Target, a DUF982 domain-containing protein from Ensifer: MVESWNKCVIISLPELDGAQIVWTPNKATVLLGENWPAASGVAYFDAVDKCSDAMVGTYPWEQVRVAFIAAIAEAKVTRLR

Starting antibody Fv: VH: EVQLQESGPSLVKPSQTLSLTCSVTGDSLMLVVVSWIRKFPGNKLEYMGYIKSNGNAGYHPSLKSRISITRDTSKNQYYLQLNSVTTEDTATYYCASNVLDVWGAGTTVTVSS VL: DIVLTQSPATLSVTPGDSVSLSCRASQSVLIYLHWYQQKSHESPRLLIKYKSTLLSGIPSRFSGSGSGTDFTLSINSVETEDFGMYFCQQTLQVPFTFGGGTKLEIK

Co-folded model of the target and the binder:
């Protein structure tokens, strides 16, 4: 089975054209590193850590989605879904 | 797995600029943030700052006026520059990944005349 | 800045003893409290994250507990390889800060 979240997260980032559809910790990791707004707080670093753990199999993928959503809220990134 | 290794001078004179390199080897796909930490004589640790994959950096407020953290993605290297050093900057300097789960071996820098 | 105060500064024990190391925060850090070990001539090693989550490969004799402002690292039956420095760190608020450390040494 191909692993993904049960529900995606859809966001808009200033540096990227078009909506970003996120199904996995892998995609979340790329966005957190390459395309995230400058200000970073506890939710950002928490999401980075949990994505890393999920990709090596030591953290539940659905819980990573929750952490990623918190980082979105903290950074005031536009969430479309 | 990712590995980090610090390099740079072991002795720097007061008022000069300290420049260190963190070299990254291994699987760096999960490397999102690189941080610099230093350990003073007496075992006090100080988080100095970080840099994201996109080059955005954040710094400890007490160092903000004289610190710069940069990177060169083509070399998988990260750089720490600390201007106008004094003897109080004598420490062992480390680079570390993400939320400090992988650390380099550290490099000891003495600031002395 | 959030100040982390570790106590005691030095703890002298015999292998086989069980010990508790304290970390107190100047304000609540929720669960964002982590523990590191640093042995002589080595870099710090993350033992426990988020107050109580033990990292893979860390012996089960290590455990973390606490909440808010008061946190404890416990070592059940200290082994000779456990001697060294222990630091707590908070990551709730930038700048991230470390405690002053507890030296665990052989009696």
């Amino acid at each position: 089975m191909v692993e993904s979240w049960n529900k995606c997260v859809i966001i808009s980032l200033p540096e990227l054209d078009g909506a970003q559809i996120v199904w996995t910790p892998n995609k979340a990791t790329v966005l957190l590193g390459e395309n995230w707004p400058a200000a970073s707080g506890v939710a950002y670093f928490d999401a980075v850590d949990k994505c890393s753990d999920a990709m090596v199999g030591t953290y539940p993928w659905e819980q990573v989605r929750v952490a990623f959503i918190a980082a979105i809220a903290e950074a005031k990134v536009t969430r479309l879904r | 797995e990712v590995q980090l290794q610090e390099s740079g001078p072991s002795l720097v004179k007061p008022s000069q600029t300290l420049s260190l390199t963190c070299s990254v080897t291994g699987d760096s796909l999960m490397l999102v943030v690189v941080s610099w930490i230093r350990k003073f004589p007496g075992n006090k640790l100080e988080y100095m700052g970080y840099i994201k994959s996109n080059g955005n950096a954040g710094y400890h407020p007490s160092l903000k006026s004289r610190i710069s953290i940069t990177r060169d993605t083509s070399k998988n290297q990260y750089y720490l520059q600390l201007n106008s050093v004094t003897t109080e900057d004598t420490a062992t300097y480390y680079c570390a990944s993400n939320v400090l789960d992988v650390w380099g071996a550290g490099t000891t820098v003495t600031v002395s005349s | 800045d959030i100040v982390l105060t570790q106590s005691p500064a030095t703890l002298s024990v015999t292998p086989g003893d069980s010990v508790s190391l304290s970390c107190r925060a100047s304000q609540s850090v929720l669960i964002y409290l982590h523990w590191y070990q640093q042995k002589s001539h080595e870099s710090p090693r993350l033992l426990i994250k988020y107050k109580s989550t033990l990292l893979s490969g860390i012996p089960s004799r290590f455990s973390g507990s606490g909440s808010g402002t008061d946190f404890t690292l416990s070592i059940n039956s200290v082994e000779t390889e456990d001697f060294g420095m222990y630091f707590c760190q908070q990551t709730l608020q930038v700048p991230f800060t470390f405690g002053g450390g507890t030296k665990l040494e052989i009696k």

The site spans helical residues between Thr29 and Val56 and an intervening loop, Asn35 to Ser40. It includes hydrophobic Val42, Tyr44, Phe45 and Val48, and acidic Glu34, Asp46, Asp49 and Asp53.

Antibody residues are marked HC (heavy chain) or LC (light chain) and numbered sequentially along each chain; unmarked residues are the target's. Each mutant is made from, and compared with, the best design so far, called the reference. All structures and binding outcomes are computed, and none is measured.

## Mutant 1

HC p.Val32Ile enlarges a contact with Leu32 and Val48, while LC p.Lys49Arg replaces a lysine salt-bridged to Asp49 and Asp53. The variant shows poorer predicted binding. No reliable pose emerges, so the cause is unresolved.

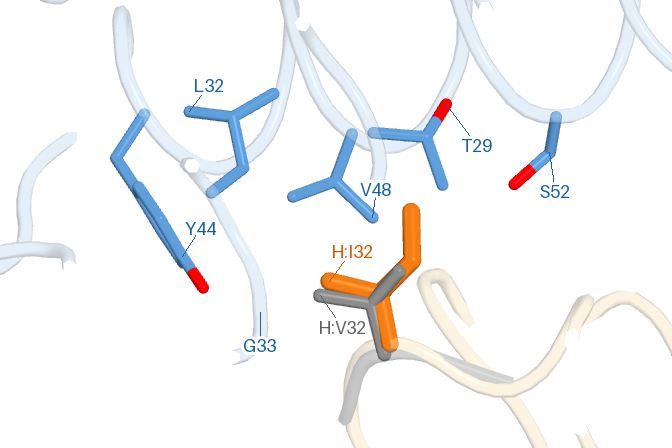
HC p.Val32Ile near Leu32 and Val48, with the old side chain gray, the new orange and target residues blue. Throughout, dashed lines are the polar contacts of just the one model drawn; the text counts only contacts that most of the models share.

## Mutant 2

HC p.Leu29His alters a residue grazing Thr29, and HC p.Asp101Glu lengthens an acid near Asp49. The pair leaves the modelled complex about as stable and is not retained. Neither new residue holds a steady contact, suggesting that both are peripheral.

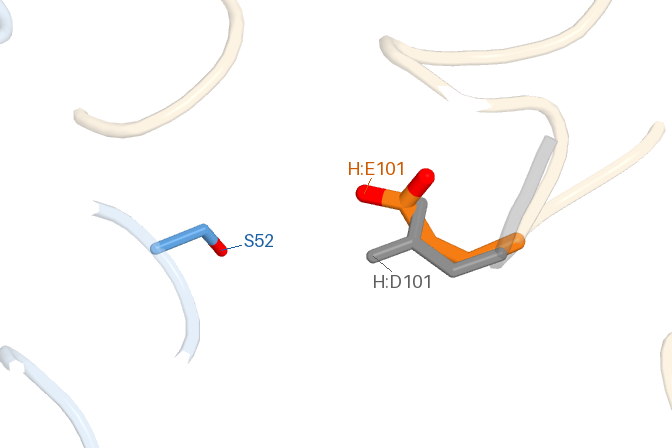
HC p.Asp101Glu with Ser52.

## Mutant 3

HC p.Ser53Arg replaces a serine that lies against Gly33 and Glu34 and shares a backbone hydrogen bond with Gly33. The complex is predicted to form more readily, and this becomes the reference. Arginine loses the backbone bond but gains a salt bridge to Glu34, which probably more than compensates.

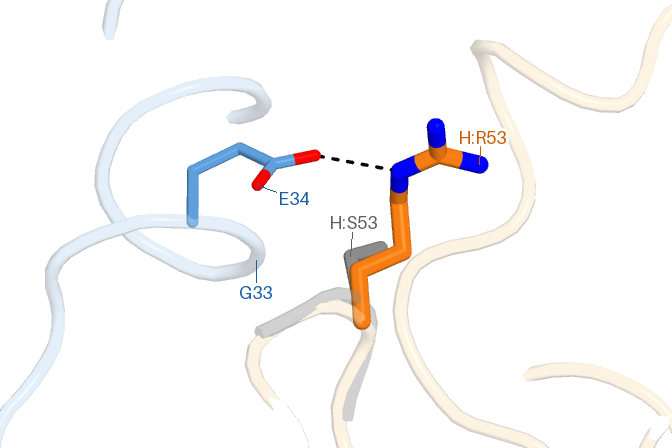
HC p.Ser53Arg with Gly33 and Glu34.

## Mutant 4

LC p.Phe96Val removes a ring resting against Phe45. The computed interface becomes much weaker. Valine makes no lasting contact, apparently being too short to reach the target's ring.

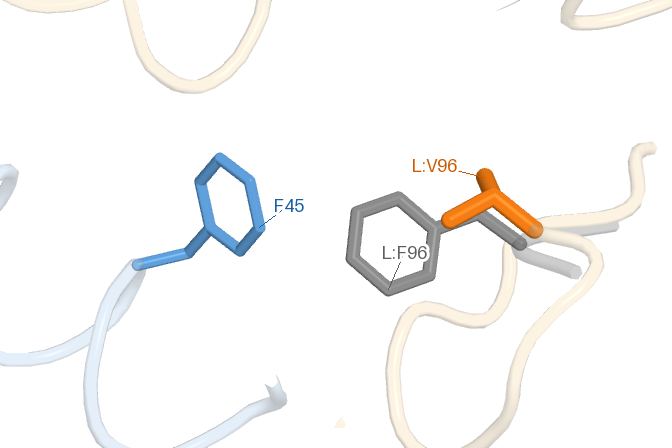
LC p.Phe96Val with Phe45.

## Mutant 5

HC p.Val99Met changes a residue touching Phe45 and Asp49, and LC p.Val94Leu one without a steady partner. The variant is predicted to be the stronger binder, and both mutations are kept. Methionine retains both partners, leucine brushes Ser40, and LC Tyr50 now lies against Asp46. The longer side chains may fill the interface better, though neither is tested alone.

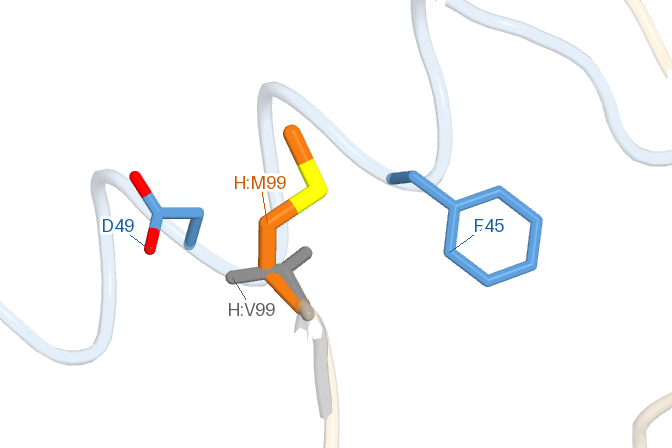
HC p.Val99Met with Phe45 and Asp49.

## Mutant 6

HC p.Val32Ile, at the contact with Leu32 and Val48, now accompanies HC p.Lys52Ile. The lysine touches Tyr44 and hydrogen-bonds to Ser40 and the backbone of Pro37 and Ala38. For predicted binding the pair is roughly neutral, and the reference stands. HC Ile32 meets Thr29, Gly33 and Val48, and HC Ile52 meets Gly33 and Tyr44, so new packing may offset the lost hydrogen bonds.

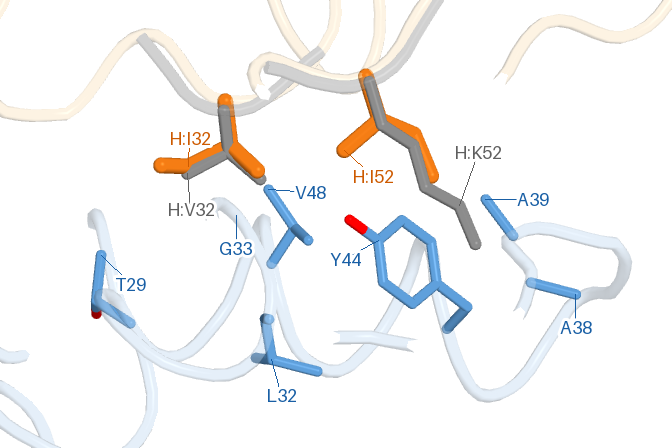
HC p.Lys52Ile and HC p.Val32Ile with Thr29, Gly33, Tyr44 and Val48.

## Mutant 7

HC p.Arg53His replaces the salt-bridge partner of Glu34, and HC p.Asn56Asp an amide that touches Ala38 and bonds to the Trp36 backbone. Predicted binding is far poorer. Neither new residue engages the target steadily, and HC Val32 loses Leu32. Removing a positive charge while adding a negative one probably suits this acidic site badly.

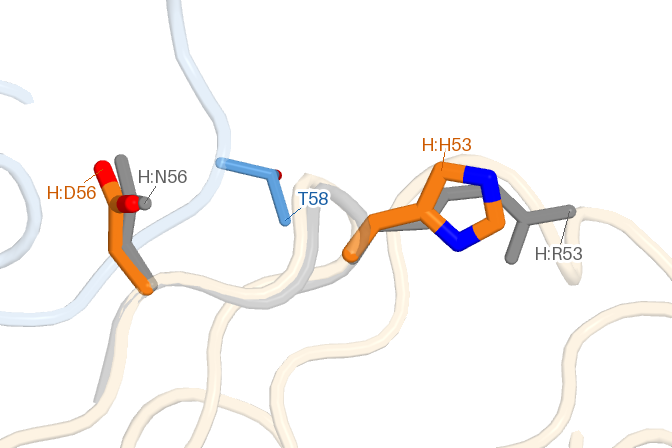
HC p.Arg53His and HC p.Asn56Asp with Thr58, the old binder superposed on the new pose.

## Mutant 8

HC p.Asn56Arg alters the same contact with Trp36 and Ala38, and LC p.Leu92Met a marginal one with Val42. Together they greatly destabilize the modelled complex. Arginine may crowd the target loop, but no dependable pose confirms this.

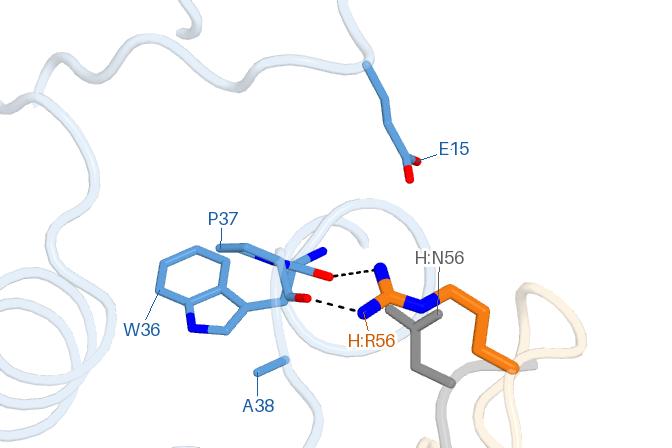
HC p.Asn56Arg with Glu15, Trp36, Pro37 and Ala38.

## Mutant 9

HC p.Tyr50Phe takes the hydroxyl from a ring contacting Ser40 and Phe45, while LC p.Tyr32Gln replaces a ring on Val42. The complex is expected to form less readily. Phenylalanine keeps only Phe45, and glutamine merely skims Asp46. LC Phe96 gains Val42, but HC Val33 loses Tyr44 and LC Tyr50 its hydrogen bond to Asp49, suggesting a looser fit overall.

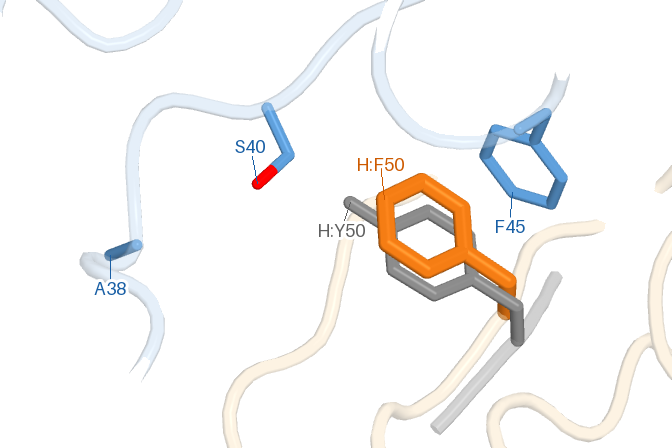
HC p.Tyr50Phe with Ala38, Ser40 and Phe45.

## Mutant 10

LC p.Lys49His replaces the bridge to Asp49 and Asp53, and LC p.Thr91Tyr enlarges a residue just reaching Val42. The predicted interface becomes far weaker. Its geometry is uncertain, but the mostly uncharged histidine or the bulky tyrosine could be responsible.

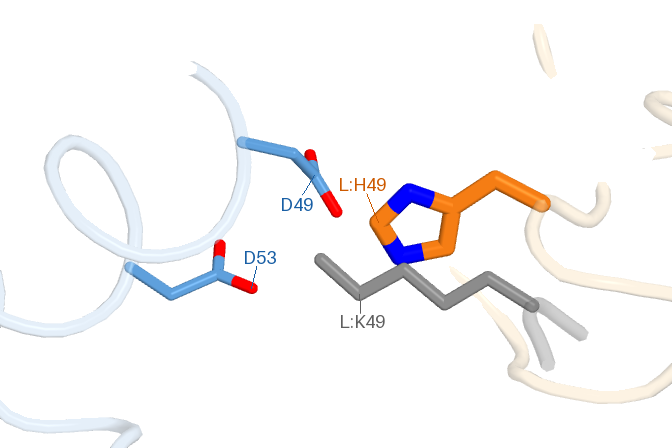
LC p.Lys49His with Asp49 and Asp53.

## Mutant 11

HC p.Arg53Ala truncates the side chain contacting Gly33 and Glu34. Against the reference, this is predicted to be a much weaker binder. Alanine touches only Gly33, which points to the value of engaging Glu34.

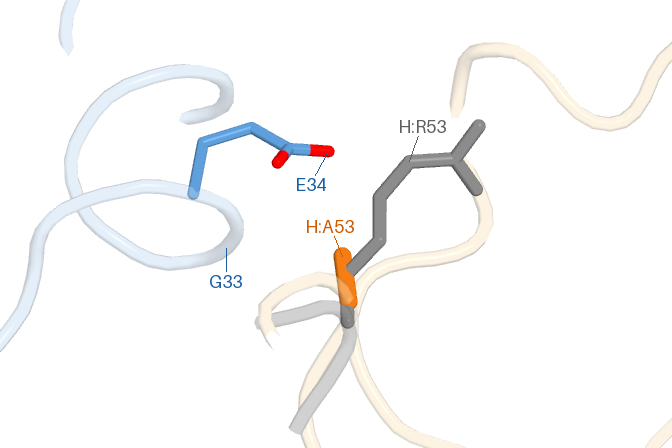
HC p.Arg53Ala with Gly33 and Glu34.

## Mutant 12

HC p.Tyr50Val removes the ring against Ser40 and Phe45, and LC p.Leu94Thr changes a glancing contact with Ser40. For computed binding, the pair is highly detrimental. The antibody cannot be placed reliably, so lost aromatic packing is only a plausible cause.

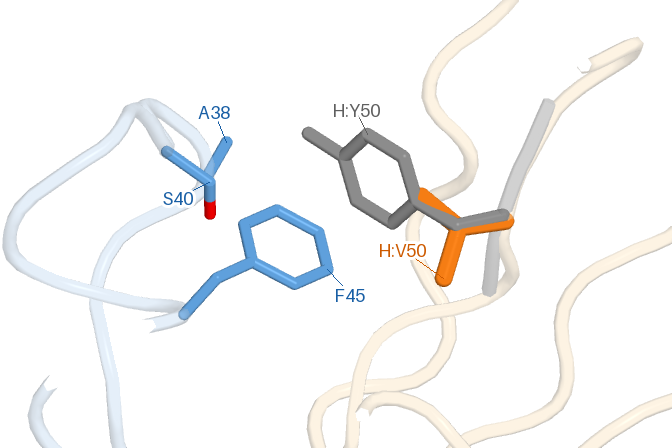
HC p.Tyr50Val with Ala38, Ser40 and Phe45, superposed on the reference pose.

## Mutant 13

HC p.Tyr50Thr replaces the same ring, while HC p.Asn98Phe enlarges a residue touching Val48. The variant shows far poorer predicted binding. Without a trustworthy pose, a gap beside Phe45 cannot be distinguished from crowding at Val48.

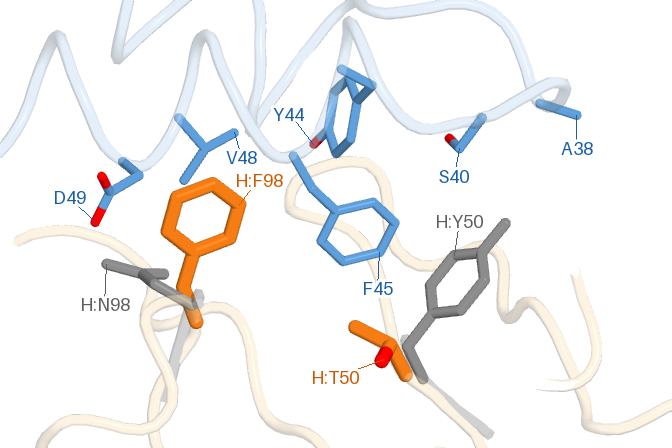
HC p.Tyr50Thr and HC p.Asn98Phe with Ser40, Phe45 and Val48, superposed on the reference pose.

## Mutant 14

HC p.Arg53Phe exchanges the arginine paired with Glu34 for an aromatic residue. This strongly destabilizes the predicted complex. Phenylalanine touches Gly33 and Glu34 and even restores the backbone bond to Gly33, implying that arginine contributes through charge more than bulk.

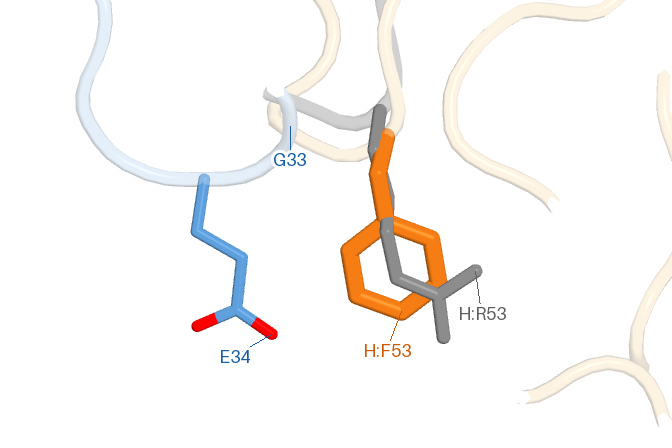
HC p.Arg53Phe with Gly33 and Glu34.

## Mutant 15

LC p.Lys49Pro replaces the partner of Asp49 and Asp53, and LC p.Phe96Asn that of Phe45. The complex is expected to form far less readily. No pose is well defined, but the substitutions can supply neither salt bridges nor aromatic packing, and proline may distort the framework.

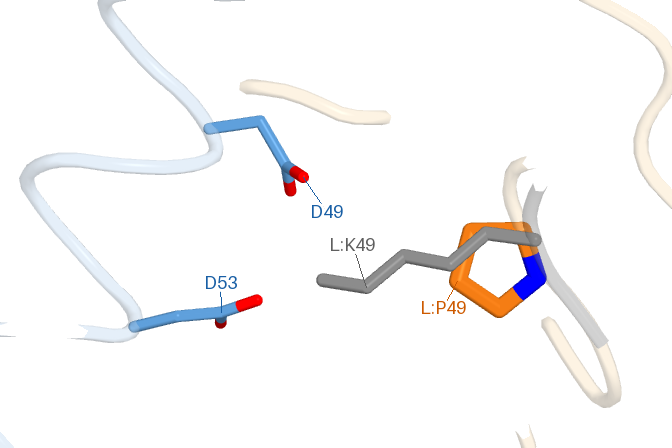
LC p.Lys49Pro with Asp49 and Asp53, superposed on the reference pose.

## Mutant 16

HC p.Met30Thr shortens a residue lying on Ser52, Met55 and Val56, and HC p.Asp101Ser replaces an acid with no steady contact. The modelled interface becomes stronger, and both mutations carry forward. Threonine keeps Ser52 and Met55, while serine has no regular partner. The contacts do not explain the gain, though less negative charge near an acidic surface may help.

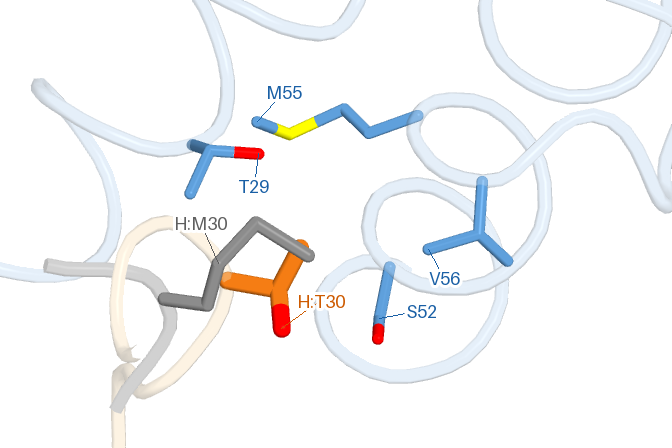
HC p.Met30Thr with Ser52, Met55 and Val56.

## Mutant 17

LC p.Tyr50Arg replaces a tyrosine hydrogen-bonded to Asp46, Asp49 and Lys50, and LC p.Phe96Trp enlarges the ring on Phe45. The variant is predicted to be the stronger binder and becomes the reference. Arginine forms salt bridges with Asp46 and Asp49, although it lies against the like-charged Lys50, and tryptophan keeps Phe45. HC Thr30 gains a hydrogen bond to Ser52, while HC Val32 loses Leu32 and HC Val33 loses Tyr44. Charge pairing, the broader ring or both may account for the improvement.

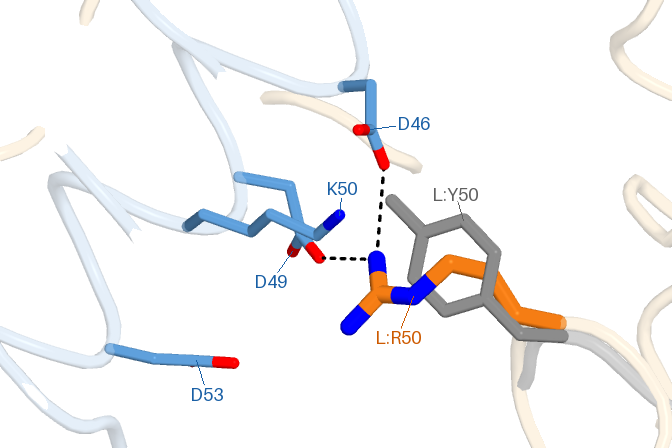
LC p.Tyr50Arg with Asp46, Asp49, Lys50 and Asp53.

## The resulting design

Mutant 17 is the best design overall and is predicted to bind far better than the start. It carries HC p.Met30Thr, p.Ser53Arg, p.Val99Met and p.Asp101Ser, with LC p.Tyr50Arg, p.Val94Leu and p.Phe96Trp.

Final sequence: VH: EVQLQESGPSLVKPSQTLSLTCSVTGDSLTLVVVSWIRKFPGNKLEYMGYIKRNGNAGYHPSLKSRISITRDTSKNQYYLQLNSVTTEDTATYYCASNMLSVWGAGTTVTVSS VL: DIVLTQSPATLSVTPGDSVSLSCRASQSVLIYLHWYQQKSHESPRLLIKRKSTLLSGIPSRFSGSGSGTDFTLSINSVETEDFGMYFCQQTLQLPWTFGGGTKLEIK

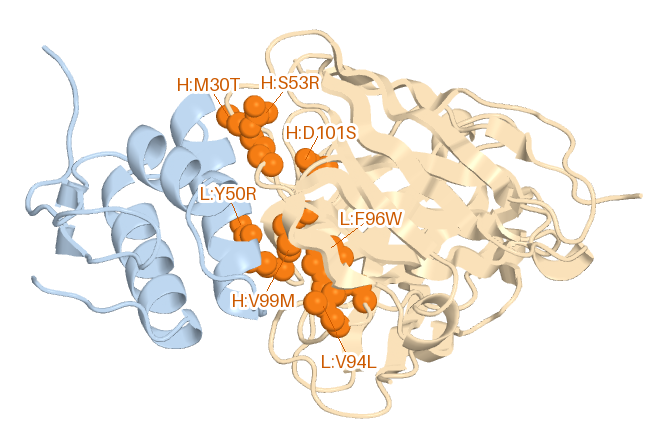
The final complex, with the target pale blue, the antibody pale orange and side chains that differ from the start as orange spheres.

The predictions favor positive side chains opposite the target's acids: HC Arg53 at Glu34, LC Lys49 at Asp49 and Asp53, and LC Arg50 at Asp46 and Asp49. They also favor large aromatic or hydrophobic residues around Phe45, supplied by HC Tyr50, HC Met99 and LC Trp96. Nearby, LC Tyr32 covers Val42 and the small, polar HC Thr30 bonds to Ser52. Only the needs for arginine at HC 53 and a large side chain at LC 96 rest on single mutations.

The changes to avoid are uncharged residues at HC 53 and small ones in place of the rings beside Phae45. Replacing LC Lys49, even with arginine, or HC Asn56 also accompanies poorer predicted binding in every case, although always alongside a second mutation.